# Changes to a minibinder against a DUF3630 domain-containing protein

The surface covered by the binder was a hydrophobic patch with an acidic rim, formed by helices, loops and a strand of a DUF3630 domain-containing protein from Gammaproteobacteria. All structures and outcomes reflect how a predictive model viewed the interface, and none came from laboratory measurement.

Target sequence: MSTNSYSFKINSTVAKAHKQLNIESINPNIDWDSFLSFSQWLIDIIDGHFISHDLGADLHRVSFEFEETRLVLTFEENSDSVWIELDNNADIDVLTFICQLLKSYE

Starting binder sequence: MSIMDDLFKRIREIAEALRRGEREEARRRALRLREEIERARRTAKDFRRMEYLEFLFDRVWEEAFA

The two are predicted to dock like this:
């Protein structure tokens, strides 16, 4: 909550070719169980709106909205990978903006 | 329609003009819209939304005047 904060690095080849924003070097380390708390914190700092979360076999997905655009923040358990992607064929501009914004918090 | 909604709409209209190859029209619209955005910035209460709007405007501006 308000006492929790994280540091991270953005691996941004988000640019047009990849359509996803990788979040690396998250400290303190997160895992399957703590990913939800990290997600809620991250969504809050960008002024996004949390929608839901979904637990799959190897993927923990958190759906959120920013400026009327749906996005998904995903944790993959086997690799401990974390990324944000657009939920559908939405305009990449929102993801590009979020990349720029999160880099300012690095 | 709110002032912010109108500004977003006008940005989309510039982007559409650029997609149609109507670069001179896009430039004229961008010049007029810049003045309105500057005025809106002075009274903006939703700073994140204004920040996103300016990000989008900067992208169409760069394309129109590149």
């Amino acid at each position: 909550m308000s006492t929790n904060s994280y540091s991270f690095k953005i691996n941004s080849t988000v640019a047009k070719a990849h359509k996803q924003l990788n979040i690396e070097s998250i400290n303190p380390n997160i895992d399957w169980d703590s990913f939800l708390s990290f997600s809620q914190w991250l969504i809050d700092i960008i002024d996004g709106h949390f929608i839901s979360h979904d637990l799959g076999a190897d993927l923990h997905r958190v759906s959120f909205e920013f400026e009327e655009t749906r996005l998904v923040l995903t944790f993959e358990e086997n690799s401990d990978s974390v990324w944000i992607e657009l939920d559908n064929n939405a305009d990449i501009d929102v993801l590009t903006f979020i990349c720029q914004l999160l880099k300012s918090y690095e | 329609m709110s002032i912010m909604d109108d500004l977003f709409k006008r940005i989309r209209e510039i982007a559409e003009a650029l997609r149609r190859g109507e670069r001179e029209e896009a430039r004229r619209r961008a010049l007029r819209l810049r003045e309105e955005i500057e005025r809106a910035r002075r009274t903006a209460k939703d700073f994140r939304r204004m920040e996103y709007l300016e990000f989008l405007f900067d992208r169409v501006w760069e394309e129109a005047f590149a």

The binder, 66 residues long, initially engaged this surface through its third helix. Its Arg48, Glu51, Tyr52 and Phe55 surrounded the target's Phe97, while its Arg49 and Arg59 formed salt bridges with the target's Glu67 and Asp93, respectively. Every change below was made in the binder, and each mutant was built on and compared with the current lead, at first the starting design.

## Arg49 to Asp, Glu51 to Arg and Arg59 to Asn

After these changes, predicted affinity was far lower, and the mutant could not be placed reliably. Both arginines that had paired with the target's Glu67 and Asp93 were gone. Asp49 would also bring a negative charge toward that glutamate, a plausible source of repulsion.

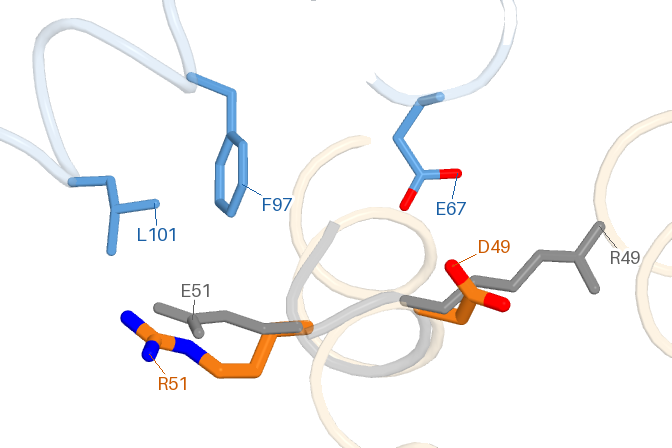
Glu51 to Arg and Arg49 to Asp near the target's Glu67, Phe97 and Leu101, with old side chains gray, new ones orange and target residues blue. Each close-up shows one of several predicted models, with close polar atoms joined by dashes; the description keeps to bonds found in a majority of the models.

## Phe8 to Arg, Glu51 to Ile and Arg59 to His

This set amounted to a large downgrade in predicted binding, with no dependable model of the complex. Phe8, in the first helix, had only grazed the target's Glu67. Position 51 became branched and nonpolar, and position 59 shorter and largely uncharged, but their effects could not be separated.

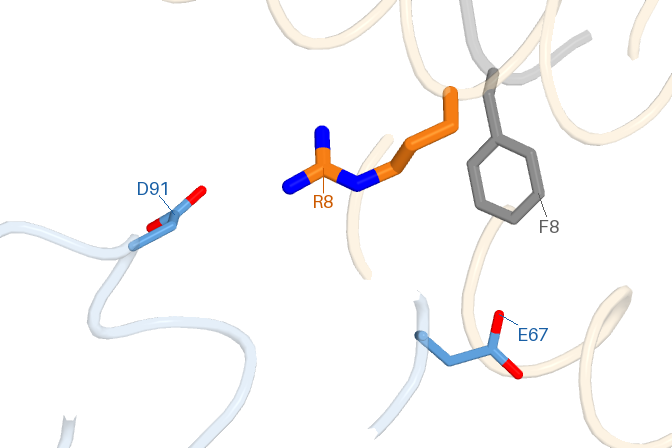
Phe8 to Arg near the target's Glu67 and Asp91.

## Arg49 to Tyr, Tyr52 to Met, Phe55 to Met and Leu56 to Phe

Compared with the current lead, this mutant was predicted to bind much more loosely, and its orientation was uncertain. Tyr52 had rested against the target's Phe66, Glu67, Val94 and Phe97, and Phe55 against the target's Asp93, Thr96, Phe97 and Gln100. Flexible methionines may have been poor substitutes for these flat rings, although the charge at position 49 was lost too.

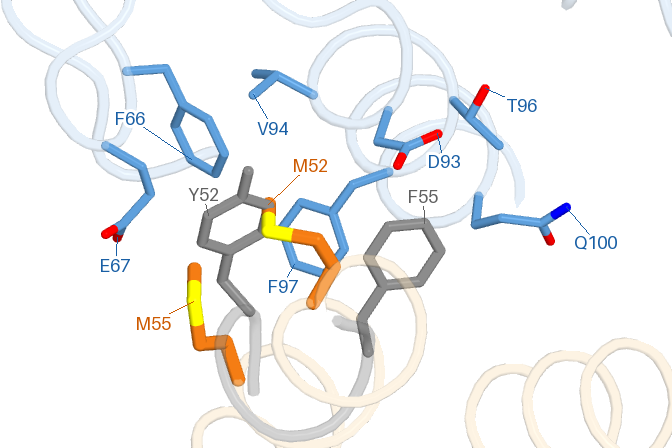
Tyr52 to Met and Phe55 to Met beside the target's Phe66, Val94, Thr96 and Phe97.

## Arg49 to Met, Glu51 to Arg, Leu56 to Tyr and Arg59 to Asn

With these changes, computed affinity fell steeply and no trustworthy arrangement emerged. Methionine resembles arginine's hydrocarbon stem but cannot form a salt bridge with the target's Glu67. Tyrosine added bulk where Leu56 had touched the target's Asp93, and the changes at 51 and 59 repeated those of the first mutant, leaving several possible causes.

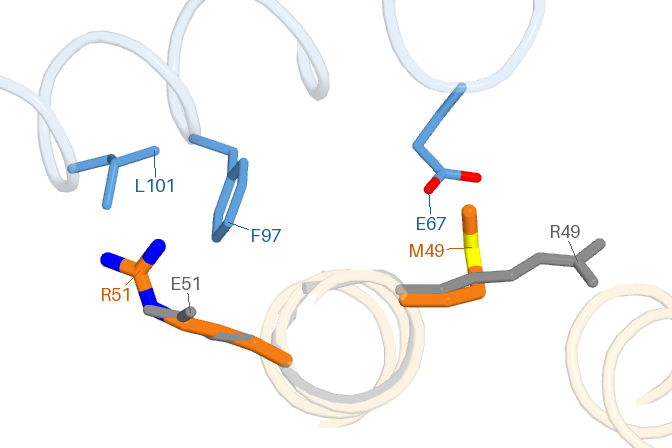
Arg49 to Met and Glu51 to Arg, overlaid on the earlier design's pose, near the target's Glu67, Phe97 and Leu101.

## Ile11 to Val, Glu24 to Gly, Glu51 to Gln and Tyr52 to Phe

This combination was roughly neutral for predicted binding and was not retained. Gln51 still lay against the target's Phe97, and Phe52 kept the tyrosine's contacts, suggesting that the ring mattered more than its hydroxyl. Positions 11 and 24 had no lasting contact with the target before or after.

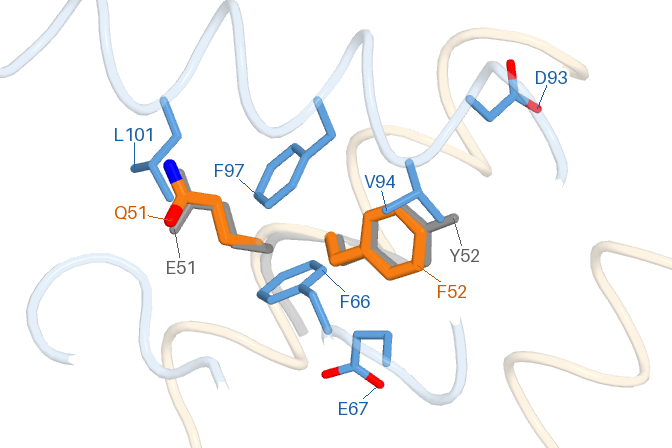
Tyr52 to Phe and Glu51 to Gln beside the target's Phe66, Val94 and Phe97.

## Arg48 to Glu, Tyr52 to Glu and Arg59 to His

Relative to the current lead, these changes gave far looser modelled binding and an unresolved placement. Arg48 had hydrogen-bonded to the backbone of the target's Ile45 and Ile46, paired with its Asp47 and lain along its Phe66, Phe97 and Leu101. Glutamate cannot donate those hydrogen bonds, and acids at 48 and 52 were probably ill suited to a nonpolar patch with acidic edges.

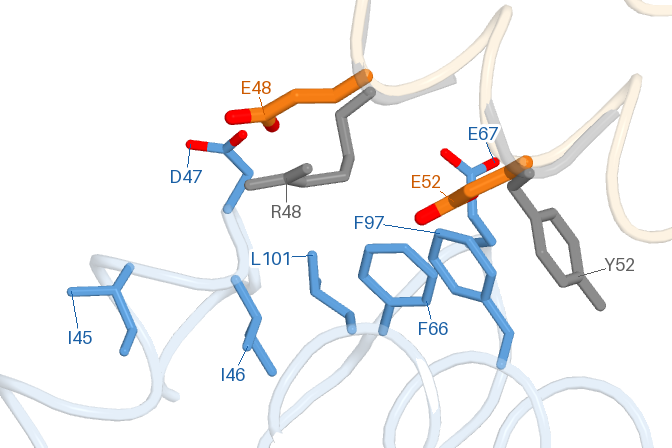
Arg48 to Glu and Tyr52 to Glu, overlaid on the earlier design's pose, near the target's Ile45, Ile46, Asp47 and Phe97.

## Tyr52 to Ile, Phe55 to Val and Arg59 to Lys

Following these changes, expected affinity was much lower, and the model settled on no convincing complex. Lysine preserved the charge at 59, so the likelier cause was the loss of both rings around the target's Phe97. Isoleucine and valine are hydrophobic, but they are shorter and favor helices less.

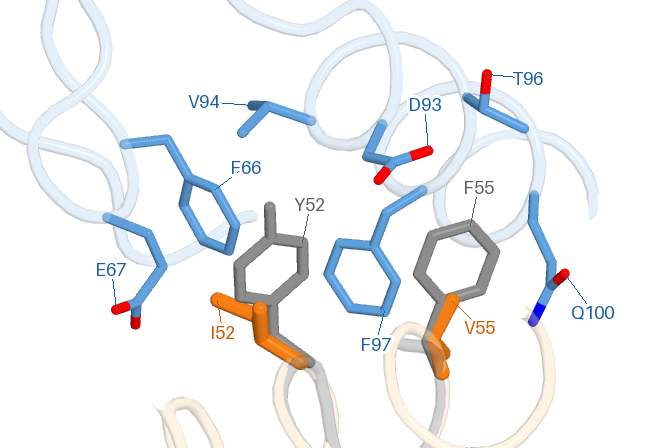
Tyr52 to Ile and Phe55 to Val, overlaid on the earlier design's pose, near the target's Phe66, Val94, Thr96 and Phe97.

## Leu7 to Ile, Glu38 to Ala and Glu51 to Gln

These changes proved about neutral for predicted binding, so the current lead stood. Positions 7 and 38, in the first and second helices, made no stable target contact in either form. Glutamine, similar in shape to glutamate, again preserved the contact with the target's Phe97.

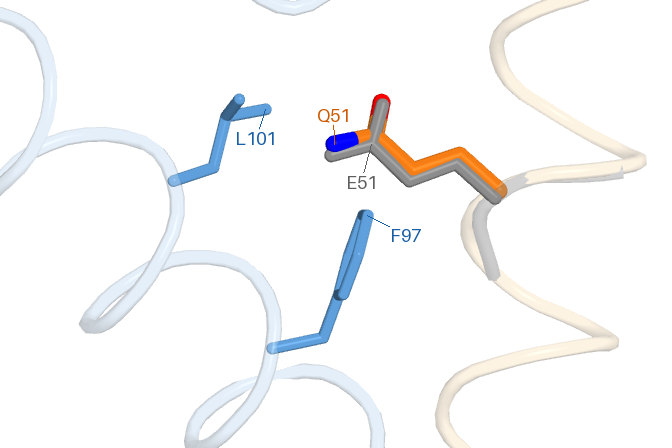
Glu51 to Gln beside the target's Phe97 and Leu101.

## Ile3 to Glu, Ala15 to Arg and Glu51 to Gln

Set against the current lead, this mutant showed tighter predicted binding and replaced it. Ala15 had made no steady contact, whereas Arg15 reached from the first helix to form salt bridges with the target's Asp91 and Asp93. This was the likeliest source of the gain, since Glu3 did not engage the target and Gln51 had already appeared in neutral mutants.

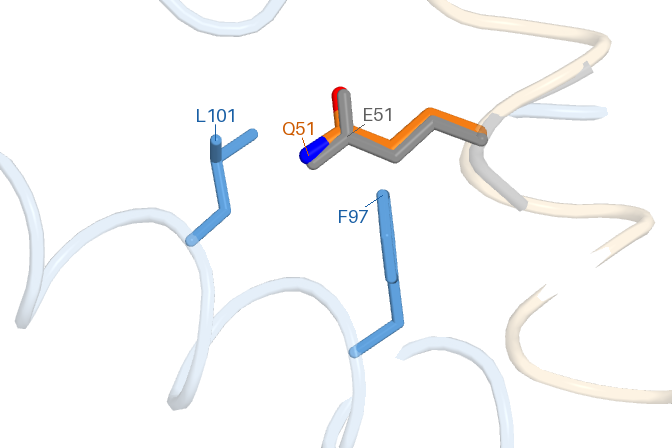
Glu51 to Gln with the target's Phe97 and Leu101.

## Arg15 to Ala, Phe55 to Tyr and Leu56 to Lys

After these changes, modelled affinity was lower. Ala15 gave up the salt bridges to the target's Asp91 and Asp93, and Tyr55 lost the contact with the target's Gln100. Lys56 paired with both aspartates instead, but this apparently did not compensate.

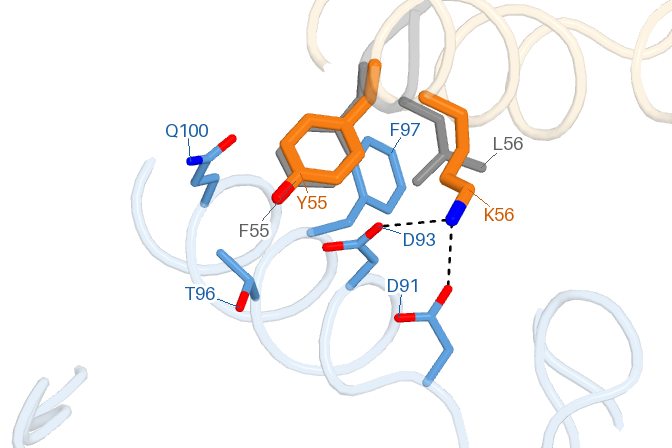
Phe55 to Tyr and Leu56 to Lys near the target's Asp91, Asp93, Phe97 and Gln100.

## Arg48 to Phe, Gln51 to Leu and Phe55 to Thr

Together these were a severe downgrade to predicted binding, leaving the docking uncertain. Phenylalanine at 48 could offer nonpolar surface but no hydrogen bonds to the backbone of the target's Ile45 and Ile46. Threonine at 55 was probably too small to cover the target's helix from Asp93 to Gln100.

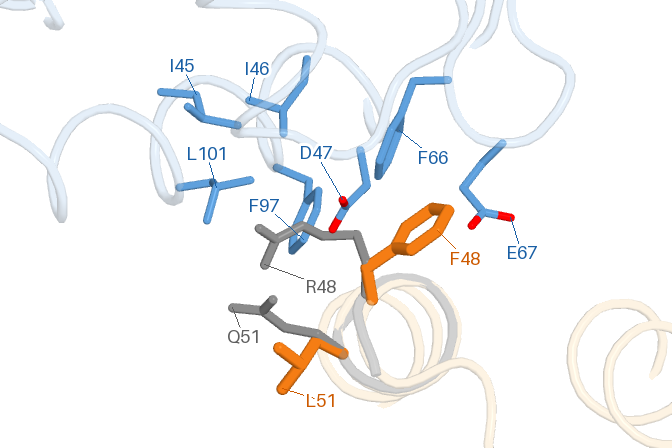
Arg48 to Phe and Gln51 to Leu, overlaid on the earlier design's pose, near the target's Ile45, Ile46, Phe97 and Leu101.

## Arg48 to Gln, Gln51 to Thr and Arg59 to Asn

In comparison with the current lead, this mutant gave far looser computed binding. Gln48 held only a hydrogen bond to the backbone of the target's Ile46 and a contact with its Leu101, losing the target's Ile45, Asp47, Phe66 and Phe97. Thr51 still met the target's Phe97, and Asn59 hydrogen-bonded to the target's Asp93, so the shorter, neutral side chain at 48 seemed the main liability.

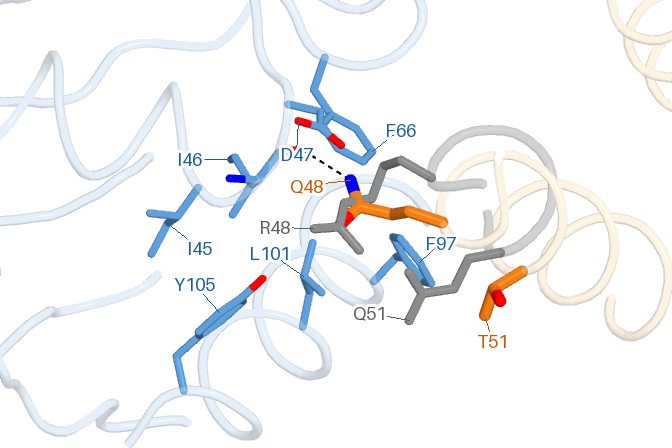
Arg48 to Gln and Gln51 to Thr near the target's Ile46, Asp47, Phe97 and Leu101.

## Phe8 to Ala, Arg34 to Met and Asp46 to Arg

Once these changes were made, predicted affinity was higher, and the mutant became the current lead. In the loop before the third helix, Arg46 formed a salt bridge with the target's Glu67, which Asp46 had not engaged. Ala8 brushed the target's Asp91, and Met34 made no stable contact. The binder's Ser2 and the backbone of its Met4 also gained hydrogen bonds to the target's Glu68, perhaps because removing the ring at 8 let the first helix settle differently.

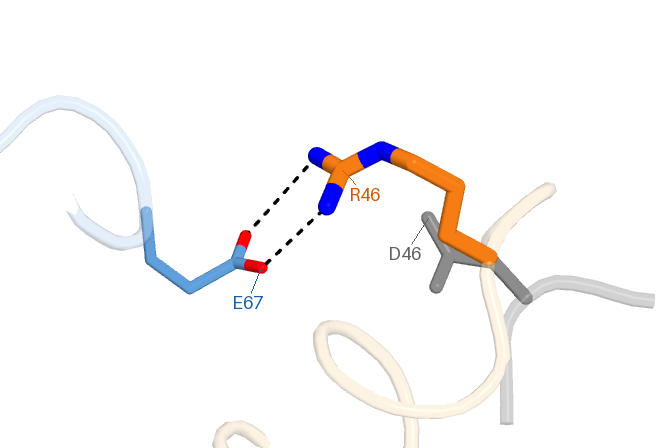
Asp46 to Arg beside the target's Glu67.

## Ser2 to Tyr, Tyr52 to Lys and Leu56 to His

This set counted as a large downgrade to expected binding, and no reliable placement was found. Ser2 had hydrogen-bonded to the target's Glu68, and in the current lead Tyr52 also bonded to the backbone of the target's Val94. Lysine might suit the acidic rim, but at 52 it would put a charge against the target's Phe66 and Phe97, which was probably costly.

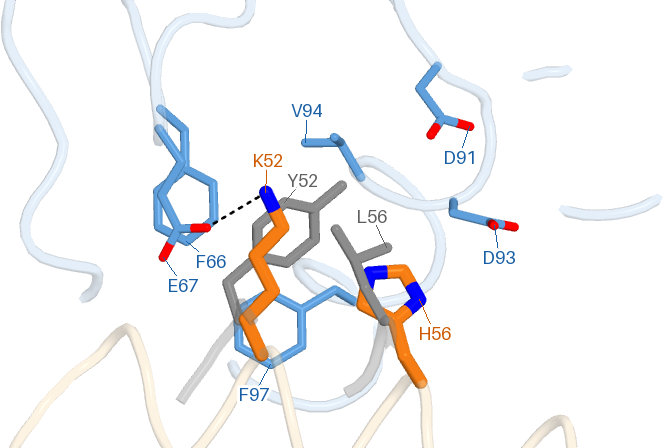
Tyr52 to Lys and Leu56 to His near the target's Phe66, Asp93, Val94 and Phe97.

## Glu3 to Lys, Arg15 to Asn and Phe55 to Tyr

Against the current lead, these changes produced much looser predicted binding. Asn15 lost the salt bridge to the target's Asp93, and Lys3, like the glutamate, only skimmed the target's Glu68. Tyr55 kept the ring's contacts and hydrogen-bonded to that aspartate, but the binder's Arg48 left the target's Phe97 and bonded to its Tyr105. Either the lost charge or this rearrangement could have contributed.

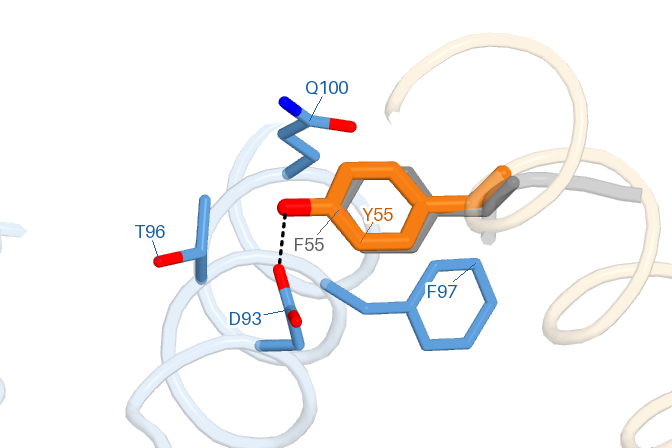
Phe55 to Tyr beside the target's Asp93, Thr96, Phe97 and Gln100.

## Arg15 to Lys, Arg46 to Thr, Gln51 to Asn and Phe55 to Trp

With this combination, modelled affinity was far lower. Lys15 paired with the target's Asp91 and Asp93, and Trp55 added a hydrogen bond to the target's Gln100, but Thr46 lost the salt bridge to the target's Glu67. The binder's Asn51 and Arg48 drew back from the target's Phe97, and Tyr52 lost its backbone hydrogen bond to the target's Val94. The larger ring may have disturbed the central packing, though it was not tested alone.

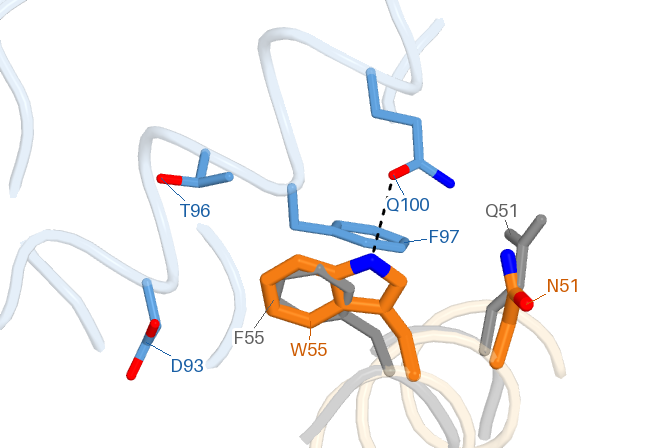
Phe55 to Trp and Gln51 to Asn near the target's Asp93, Thr96, Phe97 and Gln100.

## Asp5 to Lys, Arg28 to Glu, Glu36 to Asp and Arg59 to Thr

These changes were an upgrade to predicted binding and were carried forward. Thr59 gave up the salt bridge to the target's Asp93, showing that it was dispensable in this background, while the binder's Arg46 gained one with the target's Asp47. Lys5, like the aspartate, scarcely met the target's Glu68, but may have relieved repulsion. Positions 28 and 36 made no steady target contact, and the contacts did not fully explain the gain.

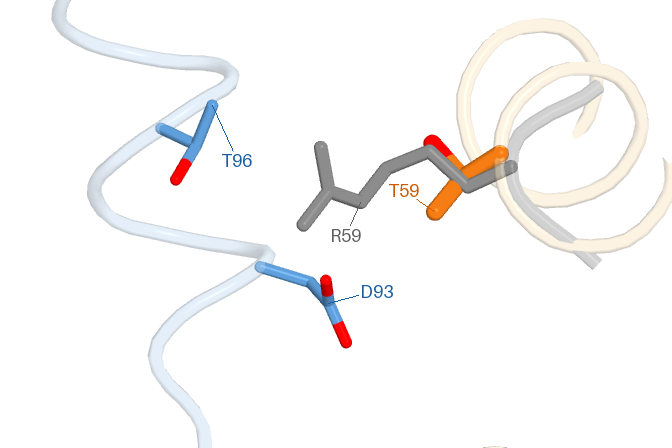
Arg59 to Thr beside the target's Asp93 and Thr96.

## The final design and the target's preferences

That mutant was the best overall, with a confidently modelled interface and far stronger predicted binding than the starting design. It combined Glu3, Arg15 and Gln51 with Ala8, Met34 and Arg46, and then Lys5, Glu28, Asp36 and Thr59.

Final binder sequence: MSEMKDLAKRIREIREALRRGEREEARERALRLMEDIERARRTAKRFRRMQYLEFLFDTVWEEAFA

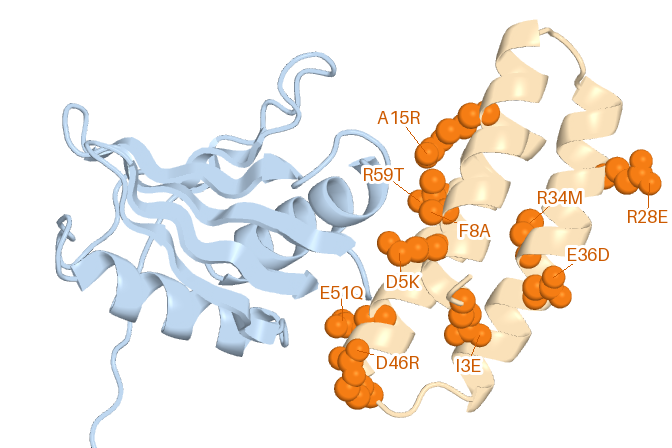
The final complex, with the target pale blue, the binder pale orange and side chains that differ from the start as orange spheres.

Because changes always came in groups, preferences at single positions remained inferences. At the center, the predictions favored binder side chains that enclosed the target's Phe97: arginine at 48, with its nonpolar stem and hydrogen bonds to the target's backbone, tyrosine or phenylalanine at 52, and phenylalanine at 55. Glutamine or glutamate served at 51, and leucine remained at 56 against the target's Asp93.

Around the rim, the predictions favored long, positive side chains. The binder's Arg12 paired with the target's Asp91, Arg15 with its Asp93, Arg46 with its Asp47 and Glu67, and Arg49 with its Glu67 and Glu68. The binder's Ser2 and Met4 also held that last glutamate, whereas position 59 needed no charge in the final design. The predictions argued against replacing Arg48, placing charged or non-aromatic residues at 52, shrinking or enlarging Phe55, and removing the positive charges at 15, 46 and 49.